User: The target is a barnase inhibitor from Bacteroidota, possibly a single domain of it: MKKFTIKADNLTDWKSFHREFKNILGFPDYYGENMNAWIDCVDELTEDEQAVIHIENGKSMRETVPEILDAFLECSAFVNYRKIEAGENPSLLVSLGF

The starting antibody Fv, with heavy (HC) and light (LC) chains each numbered sequentially, is: VH: QVQLQESGPGLVKPSETLSLTCTVSGFSSKSFAIHWVRQAPGKGLEWLGVITHDGDTYYNTPFTSRLTISVDTSKNQFSLKLSSVTAADTAVYYCARPRPTSFVHWGQGTLVTVSS VL: EIVLTQSPDFQSVTPKEKVTITCRASQSVGNRFHWYQQKPDQSPKLLIKHATTLQSGIPSRFSGSGSGTDFTLTINSLEAEDAATYYCQQTLKTPWTFGQGTKLEIK

Modelled complex:
Amino acid sequence: MKKFTIKADNLTDWKSFHREFKNILGFPDYYGENMNAWIDCVDELTEDEQAVIHIENGKSMRETVPEILDAFLECSAFVNYRKIEAGENPSLLVSLGF
Amino acid sequence: QVQLQESGPGLVKPSETLSLTCTVSGFSSKSFAIHWVRQAPGKGLEWLGVITHDGDTYYNTPFTSRLTISVDTSKNQFSLKLSSVTAADTAVYYCARPRPTSFVHWGQGTLVTVSS
Amino acid sequence: EIVLTQSPDFQSVTPKEKVTITCRASQSVGNRFHWYQQKPDQSPKLLIKHATTLQSGIPSRFSGSGSGTDFTLTINSLEAEDAATYYCQQTLKTPWTFGQGTKLEIK
Repeated sequence: MKKFTIKADNLTDWKSFHREFKNILGFPDYYGENMNAWIDCVDELTEDEQAVIHIENGKSMRETVPEILDAFLECSAFVNYRKIEAGENPSLLVSLGF
Repeated sequence: QVQLQESGPGLVKPSETLSLTCTVSGFSSKSFAIHWVRQAPGKGLEWLGVITHDGDTYYNTPFTSRLTISVDTSKNQFSLKLSSVTAADTAVYYCARPRPTSFVHWGQGTLVTVSS
Repeated sequence: EIVLTQSPDFQSVTPKEKVTITCRASQSVGNRFHWYQQKPDQSPKLLIKHATTLQSGIPSRFSGSGSGTDFTLTINSLEAEDAATYYCQQTLKTPWTFGQGTKLEIK
């Protein structure tokens, strides 16, 4: 199981969200910086190994970037849903640091 | 399980267009990024280009005027077209899928010979 | 374009020996760097991803080290089946590039 830690302090807008995930999760340089691309890259990353994305102080995003937090949670759930629909096990765990 | 398989003609005449297909199975073509890599006989690996998750294309510099990479999502098929071929384009052609940047999945490769 | 230069181009090696292959990048690639093995008439096979991480199913005698510009692939106790050509690759920036290859043969 791979573990990725991202600090909520670094997630202040959509630009920083995509930059942080690209850098920490190792997305390609051609990453399109949109949530459809995010889903596909995370799906690729978790193809045969589970992953944990842990957002340190992630609850703070409810106050600072609630739209981004909502999208992150929704798209994380969709990654798992797509795997289940394909007859596979869920592959992505998410933690907001409490 | 994801599998990649290249197909196309083994022989192409000089000045014509080389056309190959990469068929992806095991998953639907849910916006996979697919890369093309070739290898001339006895030579090293050469990256040709990519069609990204978003459908954008990036080509290696020597090929920007001759190379077209595309996808037909209804058939889970990725295509490579290389125009105006010469003997220098004789190679084994591979399609490959990154995860997300290391090529975990490769096709078996298909040899294309450019000859009169 | 990021150029990768491998050393040596060719090496004749004895089984059980430690083998080291190096790859230098013309600019820093961080850990966006991978190693592949290719046997005659086969597709390349991923050995090491992100400079140091062993790919699933690859024997533990293979290891990778380095970061930035200087990278090393090590085979700690060479086996006969390790006779192959080895390629390094950077994936920091398109065009993605490979080293020229290192061919290992068994003495």

Advisor: All structures and effects on binding here are computed predictions, with nothing measured.

User: Rate HC p.Pro98Asn: is it predicted to help, hurt, or be neutral?

Advisor: It is predicted to hurt. HC Pro98, in CDR-H3, only grazes target Tyr30 and Glu44, whereas asparagine hydrogen-bonds to both. However, HC Pro100 moves from target Pro28 to Gly26. The rigid proline may shape the loop in a way that is worth more than the new bonds.

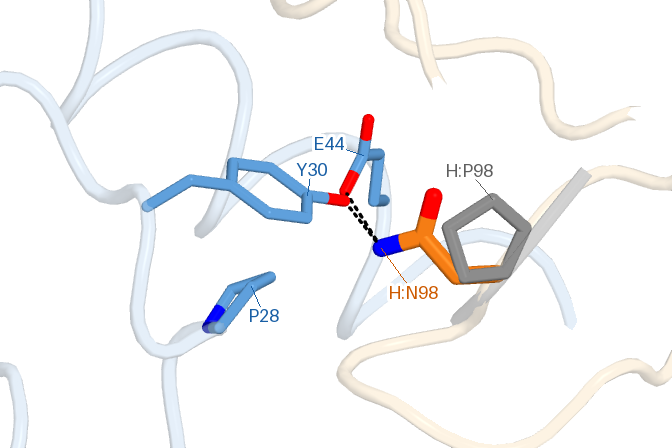
HC p.Pro98Asn, with the old side chain gray, the new one orange, and target Pro28, Tyr30 and Glu44 blue. Throughout, dashed lines are the polar contacts of just the one model drawn; the description keeps to bonds found in a majority of the models.

User: Is the HC p.Thr52Tyr/LC p.Arg32Tyr variant a predicted improvement on the best design so far?

Advisor: No, a long step backward. HC Thr52 in CDR-H2 rests against target Tyr30, while LC Arg32 in CDR-L1 skims target Lys22, Asn23 and Gly26. With both tyrosines, the antibody cannot be placed reliably on the target, so contacts cannot explain the loss.

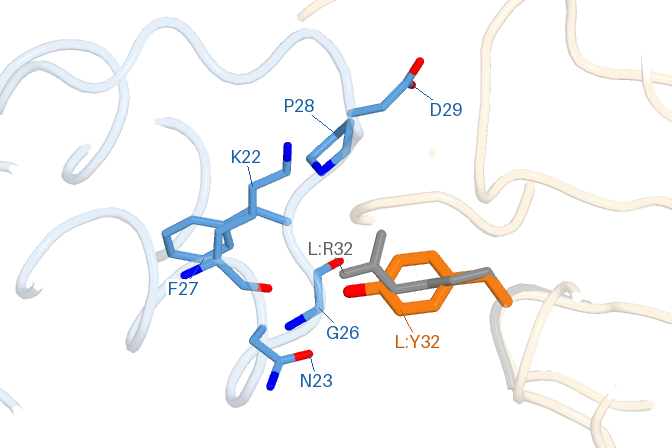
LC p.Arg32Tyr, laid onto the earlier design's pose, with target Lys22, Asn23 and Gly26 through Asp29.

User: Is HC p.Arg97Gly expected to bind more strongly or more weakly than the best design so far?

Advisor: More weakly, by prediction. Glycine removes the salt bridge from HC Arg97, at the base of CDR-H3, to target Glu47. The pose shifts, and HC His53 loses target Asp40 and Glu44. New salt bridges from HC Arg99 to target Asp43 and Glu47 apparently do not compensate.

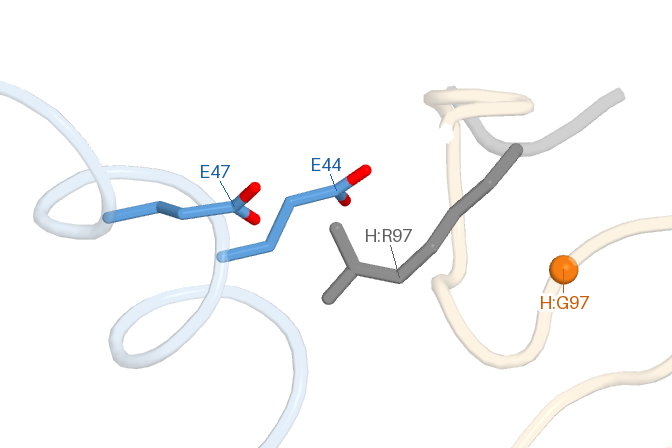
HC p.Arg97Gly with target Glu44 and Glu47.

User: I need a binder at least as good as the best design so far. Does HC p.His35Val/p.Asp54Ser clear that bar?

Advisor: No, it is predicted to fall far short. HC His35 in CDR-H1 lies against target Tyr30 and hydrogen-bonds to it, and HC Asp54 in CDR-H2 hydrogen-bonds to target Asn34. Neither smaller replacement holds a lasting contact, and HC Ala33 also loses target Tyr30. Either substitution, or both, could be responsible.

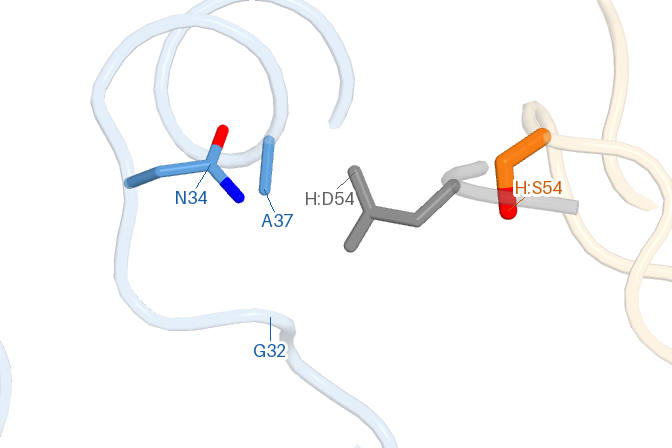
HC p.Asp54Ser with target Gly32, Asn34 and Ala37.

User: Does HC p.Ser31Arg help, hurt, or make no difference?

Advisor: It is predicted to help greatly, and this variant becomes the best design so far. HC Ser31 in CDR-H1 scarcely reaches target Asp40, but arginine lies against it and forms a salt bridge. Length and positive charge probably both suit this acidic helix. HC Arg99 also gains a salt bridge to target Glu47.

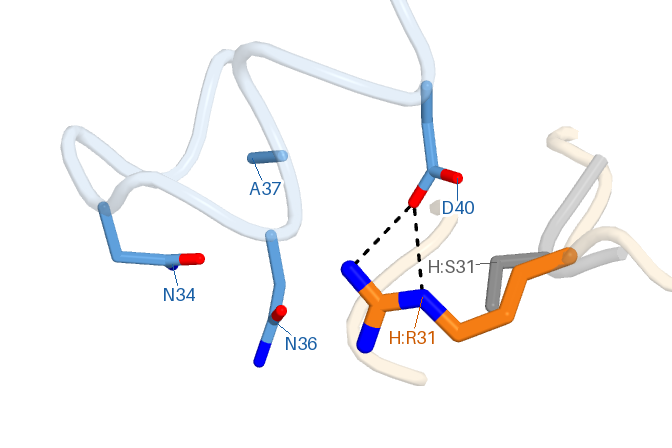
HC p.Ser31Arg with target Asn34, Asn36, Ala37 and Asp40.

User: Is HC p.Tyr58Thr/LC p.Leu92Tyr predicted to improve on that design?

Advisor: No, it is a large step backward. HC Tyr58 in CDR-H2 leans on target Tyr30, a contact threonine loses. LC position 92, in CDR-L3, only brushes target Asp29 with either side chain. Elsewhere, HC Lys30 loses target Asp43 and Arg82. The missing aromatic contact is a plausible cause, though this pair does not isolate it.

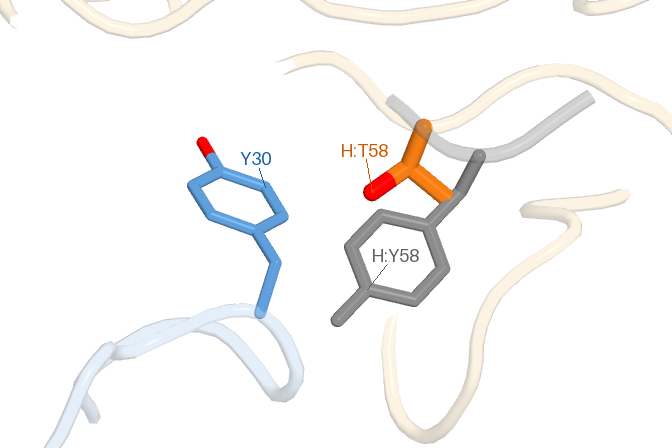
HC p.Tyr58Thr with target Tyr30.

User: Is LC p.Thr94Tyr a stronger or weaker predicted binder than the best design so far?

Advisor: Much weaker, as modelled. LC Thr94 in CDR-L3 hydrogen-bonds to target Asp29 through both backbone and side chain. Tyrosine keeps the backbone bond but replaces the other with packing. A short side chain seems to put its hydroxyl where the carboxylate can use it.

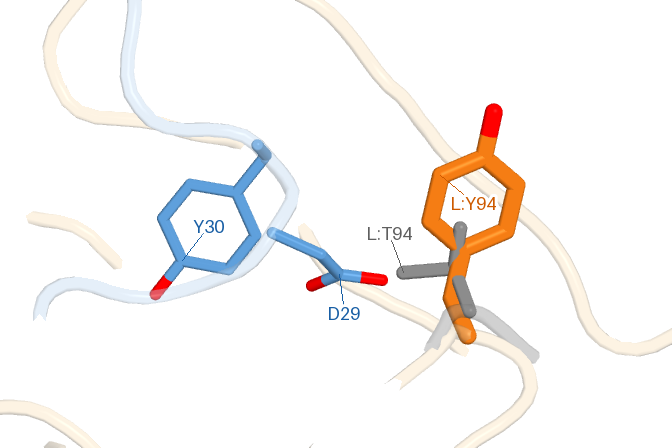
LC p.Thr94Tyr with target Asp29 and Tyr30.

User: Does HC p.Asp54Leu at least match the best design so far?

Advisor: No, it falls short in the prediction. HC Asp54 hydrogen-bonds to target Asn34, whereas leucine makes only glancing contact with target Gly32, Asn34 and Ala37. This spot appears to reward a hydrogen-bonding partner over hydrophobic bulk.

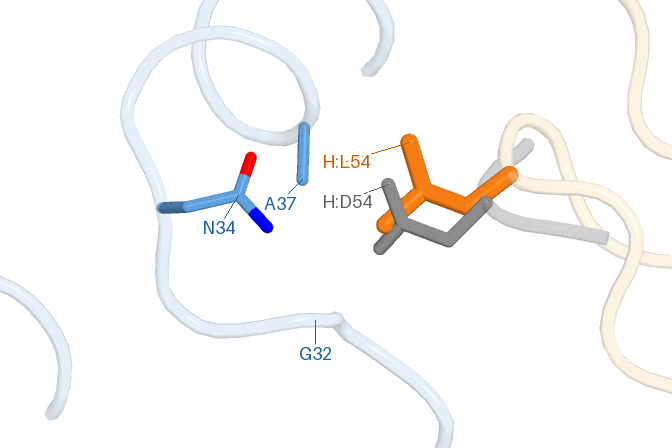
HC p.Asp54Leu with target Gly32, Asn34 and Ala37.

User: Rate HC p.Arg99Gln: helpful, harmful, or neutral?

Advisor: Helpful, by prediction, and it is carried forward with HC Arg31. In CDR-H3, HC Arg99 touches target Glu44 and forms salt bridges with target Glu47 and Asp48. Glutamine hydrogen-bonds to the latter two instead. The contacts do not show why this trade is favorable, but an acidic patch need not prefer a positive charge at every position.

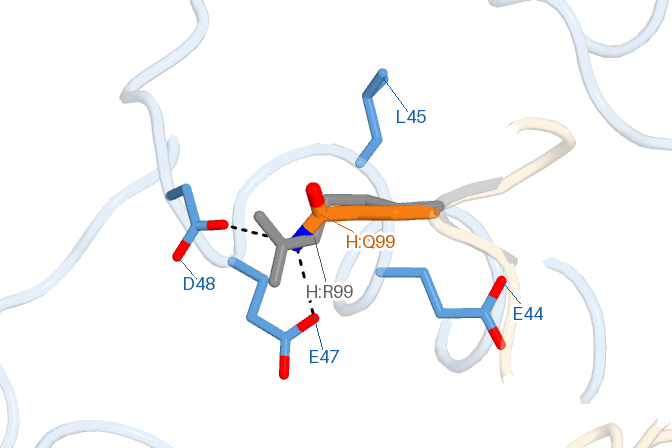
HC p.Arg99Gln with target Glu44, Leu45, Glu47 and Asp48.

User: Is HC p.His35Ile a predicted improvement on that design?

Advisor: No, a step backward. Isoleucine loses both the packing and the hydrogen bond that histidine offers target Tyr30. Valine lost them too, suggesting that a branched aliphatic side chain cannot stand in for this polar ring.

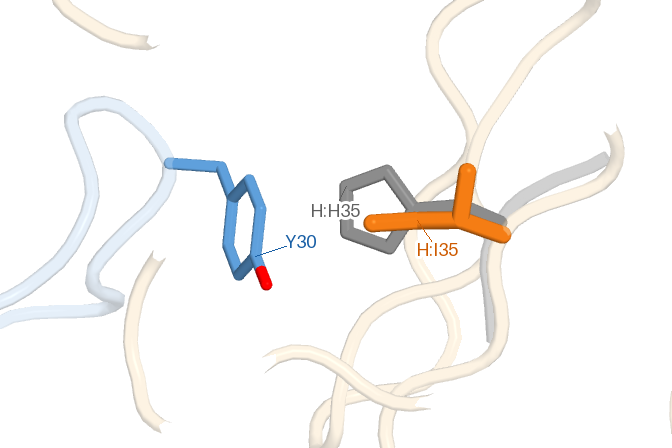
HC p.His35Ile with target Tyr30.

User: Is predicted binding stronger or weaker with HC p.Lys30Asp?

Advisor: Neither, it is about on par, so lysine stays. HC Lys30 in CDR-H1 forms a salt bridge with target Asp43 and lies against target Arg82. Aspartate forms a salt bridge with that arginine instead. With both charges nearby on the target, one ion pair seems to replace another.

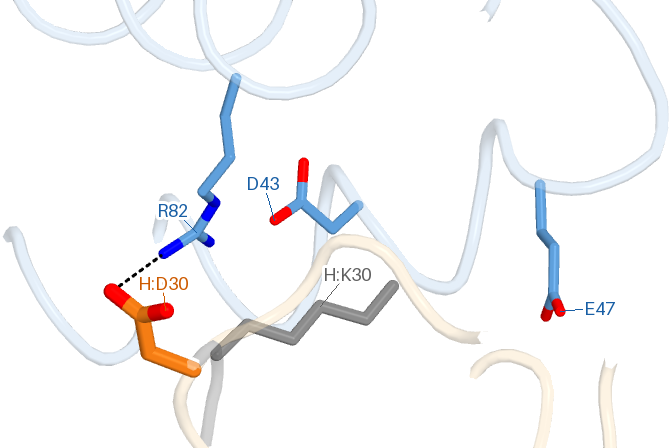
HC p.Lys30Asp with target Asp43, Glu47 and Arg82.

User: The bar is still the best design so far. Does HC p.Lys30Met clear it?

Advisor: No, it is predicted to fall short. Methionine gives up target Asp43 and Arg82 and finds no stable partner. Together with the aspartate variant, this suggests that a charge of either sign serves better here than a long neutral chain.

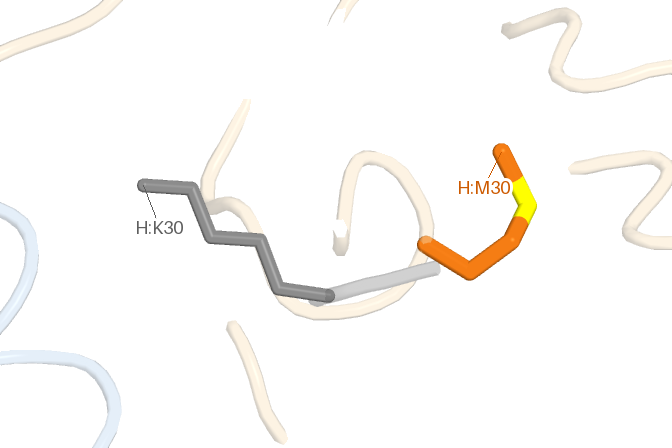
HC p.Lys30Met, with the old binder laid onto the new pose and no target residue near enough to draw.

User: Does HC p.His53Arg/p.Pro100Leu help, hurt, or leave things level?

Advisor: It helps in the prediction, and both substitutions are kept. HC His53 in CDR-H2 touches target Asp40 and hydrogen-bonds to target Glu44. Arginine instead runs along target Asn36, Ala37 and Asp40, forming a salt bridge with the last.

HC Pro100 in CDR-H3 contacts target Leu45, while leucine also reaches target Phe27, Cys41 and Glu44, with a backbone hydrogen bond to that glutamate. HC Lys30 loses its contacts. Charge pairing and fuller hydrophobic packing may both contribute, but their shares cannot be separated.

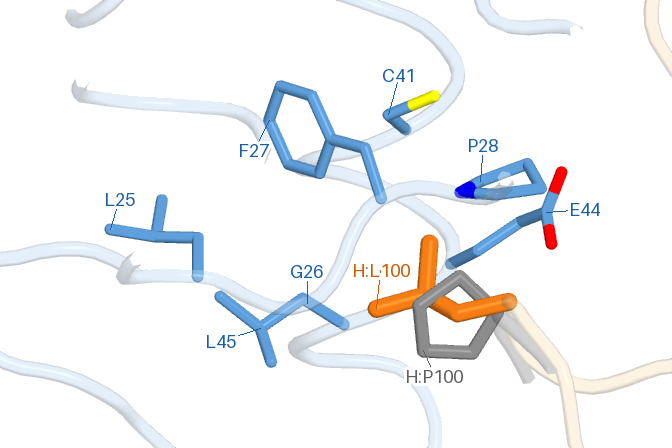
HC p.Pro100Leu with target Leu25 through Pro28, Cys41, Glu44 and Leu45.

User: Is HC p.Leu100Met predicted to improve on that design?

Advisor: No, it is roughly equal, and leucine stays. Methionine preserves the same packing and backbone hydrogen bond, adding a contact with target Gly26. This largely nonpolar patch seems to accept either hydrophobic side chain.

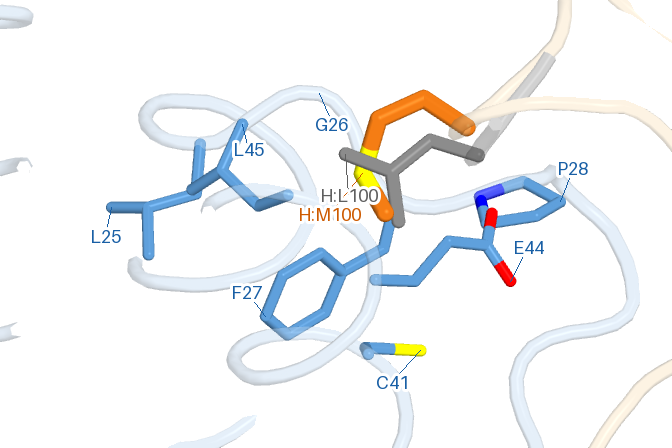
HC p.Leu100Met with target Leu25 through Pro28, Cys41, Glu44 and Leu45.

User: Is HC p.Leu100Lys expected to be a stronger or weaker binder than the best design so far?

Advisor: Far weaker, as computed. Lysine touches target Gly26 and Leu45 but loses target Phe27, Cys41 and Glu44, including the backbone hydrogen bond. Since the similarly long methionine is tolerated, the likely problem is placing a charge in a nonpolar patch.

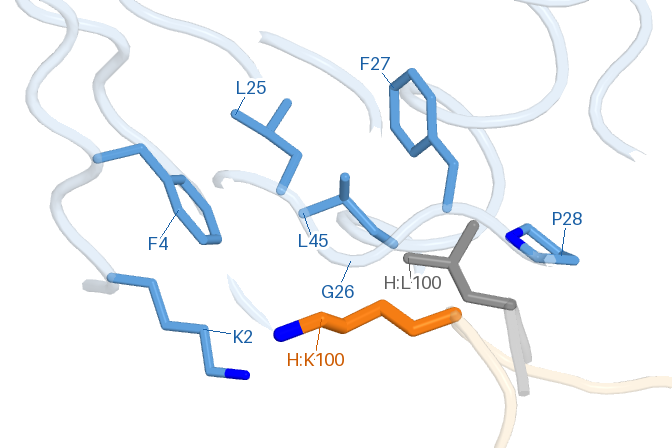
HC p.Leu100Lys with target Lys2, Phe4, Leu25 through Pro28 and Leu45.

User: I need to match or beat the best design so far. Does HC p.Ala33Phe manage that?

Advisor: No, it is predicted to miss by a wide margin. Both side chains at this CDR-H1 position sit against target Tyr30. With phenylalanine, however, HC Phe32 loses target Glu44 and HC Arg53 loses target Ala37. The ring probably crowds a space suited to a methyl group.

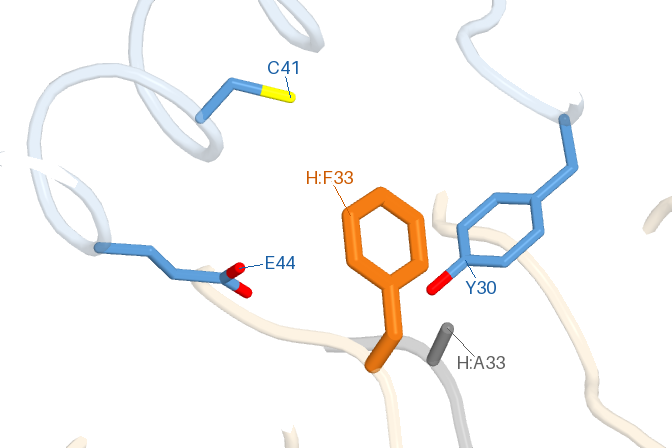
HC p.Ala33Phe with target Tyr30, Cys41 and Glu44.

User: Rate HC p.Thr52Leu/p.Leu100Ile: helps, hurts, or neutral?

Advisor: It is predicted to hurt badly. Leucine at HC position 52 still meets target Tyr30. Isoleucine at HC position 100 keeps the backbone bond and most packing, trading target Glu44 for Pro28. Nearby, HC Ala33 loses target Tyr30, HC Arg31 stops resting on target Asp40, and HC Arg53 leaves target Asn36. The altered shapes may displace their neighbors, but neither substitution can be blamed alone.

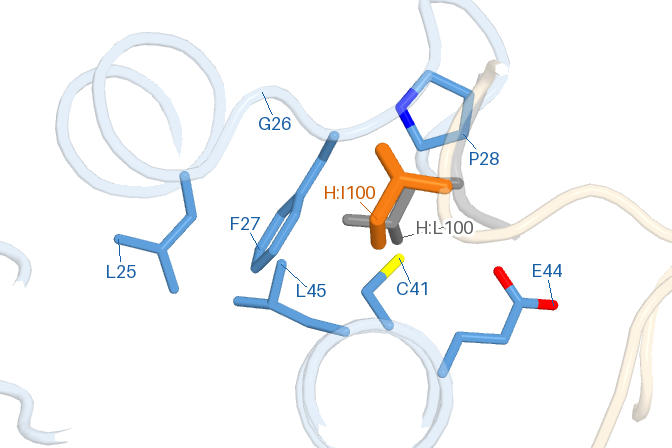
HC p.Leu100Ile with target Leu25 through Pro28, Cys41, Glu44 and Leu45.

User: Which design is best overall?

Advisor: It is HC p.Ser31Arg/p.His53Arg/p.Arg99Gln/p.Pro100Leu, with LC unchanged. It is predicted to be far better than the start, and its interface is modelled with confidence.

Its sequences are: VH: QVQLQESGPGLVKPSETLSLTCTVSGFSSKRFAIHWVRQAPGKGLEWLGVITRDGDTYYNTPFTSRLTISVDTSKNQFSLKLSSVTAADTAVYYCARPQLTSFVHWGQGTLVTVSS VL: EIVLTQSPDFQSVTPKEKVTITCRASQSVGNRFHWYQQKPDQSPKLLIKHATTLQSGIPSRFSGSGSGTDFTLTINSLEAEDAATYYCQQTLKTPWTFGQGTKLEIK

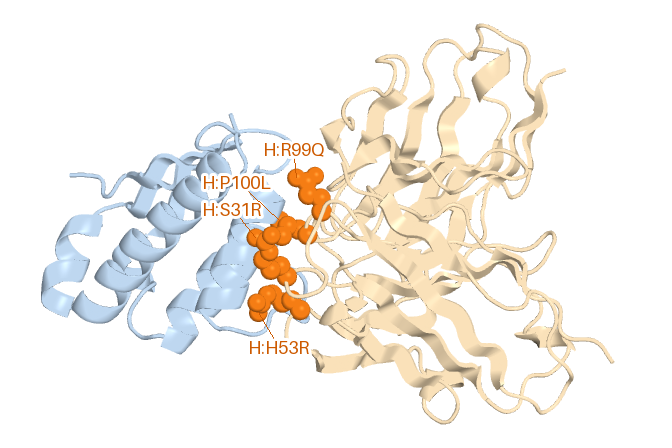
The whole final complex, with the target pale blue, the binder pale orange, and side chains that differ from the start as orange spheres.

User: What does this target want from a binder?

Advisor: The predictions favor a close fit around target Tyr30: a small HC Ala33, a hydrogen-bonding HC His35, and packing from HC Val50, HC Thr52, HC Tyr58 and LC Trp96. Beside it, they favor short polar partners, with LC Thr94 for target Asp29 and HC Asp54 for target Asn34.

Along the acidic surface, they favor arginine at HC positions 31 and 97, facing target Asp40 and Glu47 respectively. In the final design, HC Arg31 rests on target Asp40 while HC Arg53, introduced only as part of a pair, supplies the salt bridge. Neutral glutamine is preferred to arginine at HC position 99, where it ends up hydrogen-bonding to target Asp48 and the backbone of target Glu44 and Leu45. At HC position 100, leucine or methionine suits the patch formed by target Phe27, Cys41 and Leu45.

The predictions disfavor large rings at HC position 33 or LC position 94, aliphatic replacements for HC His35 or HC Asp54, and lysine at HC position 100. They also favor keeping HC Pro98 over asparagine, despite the extra hydrogen bonds asparagine makes.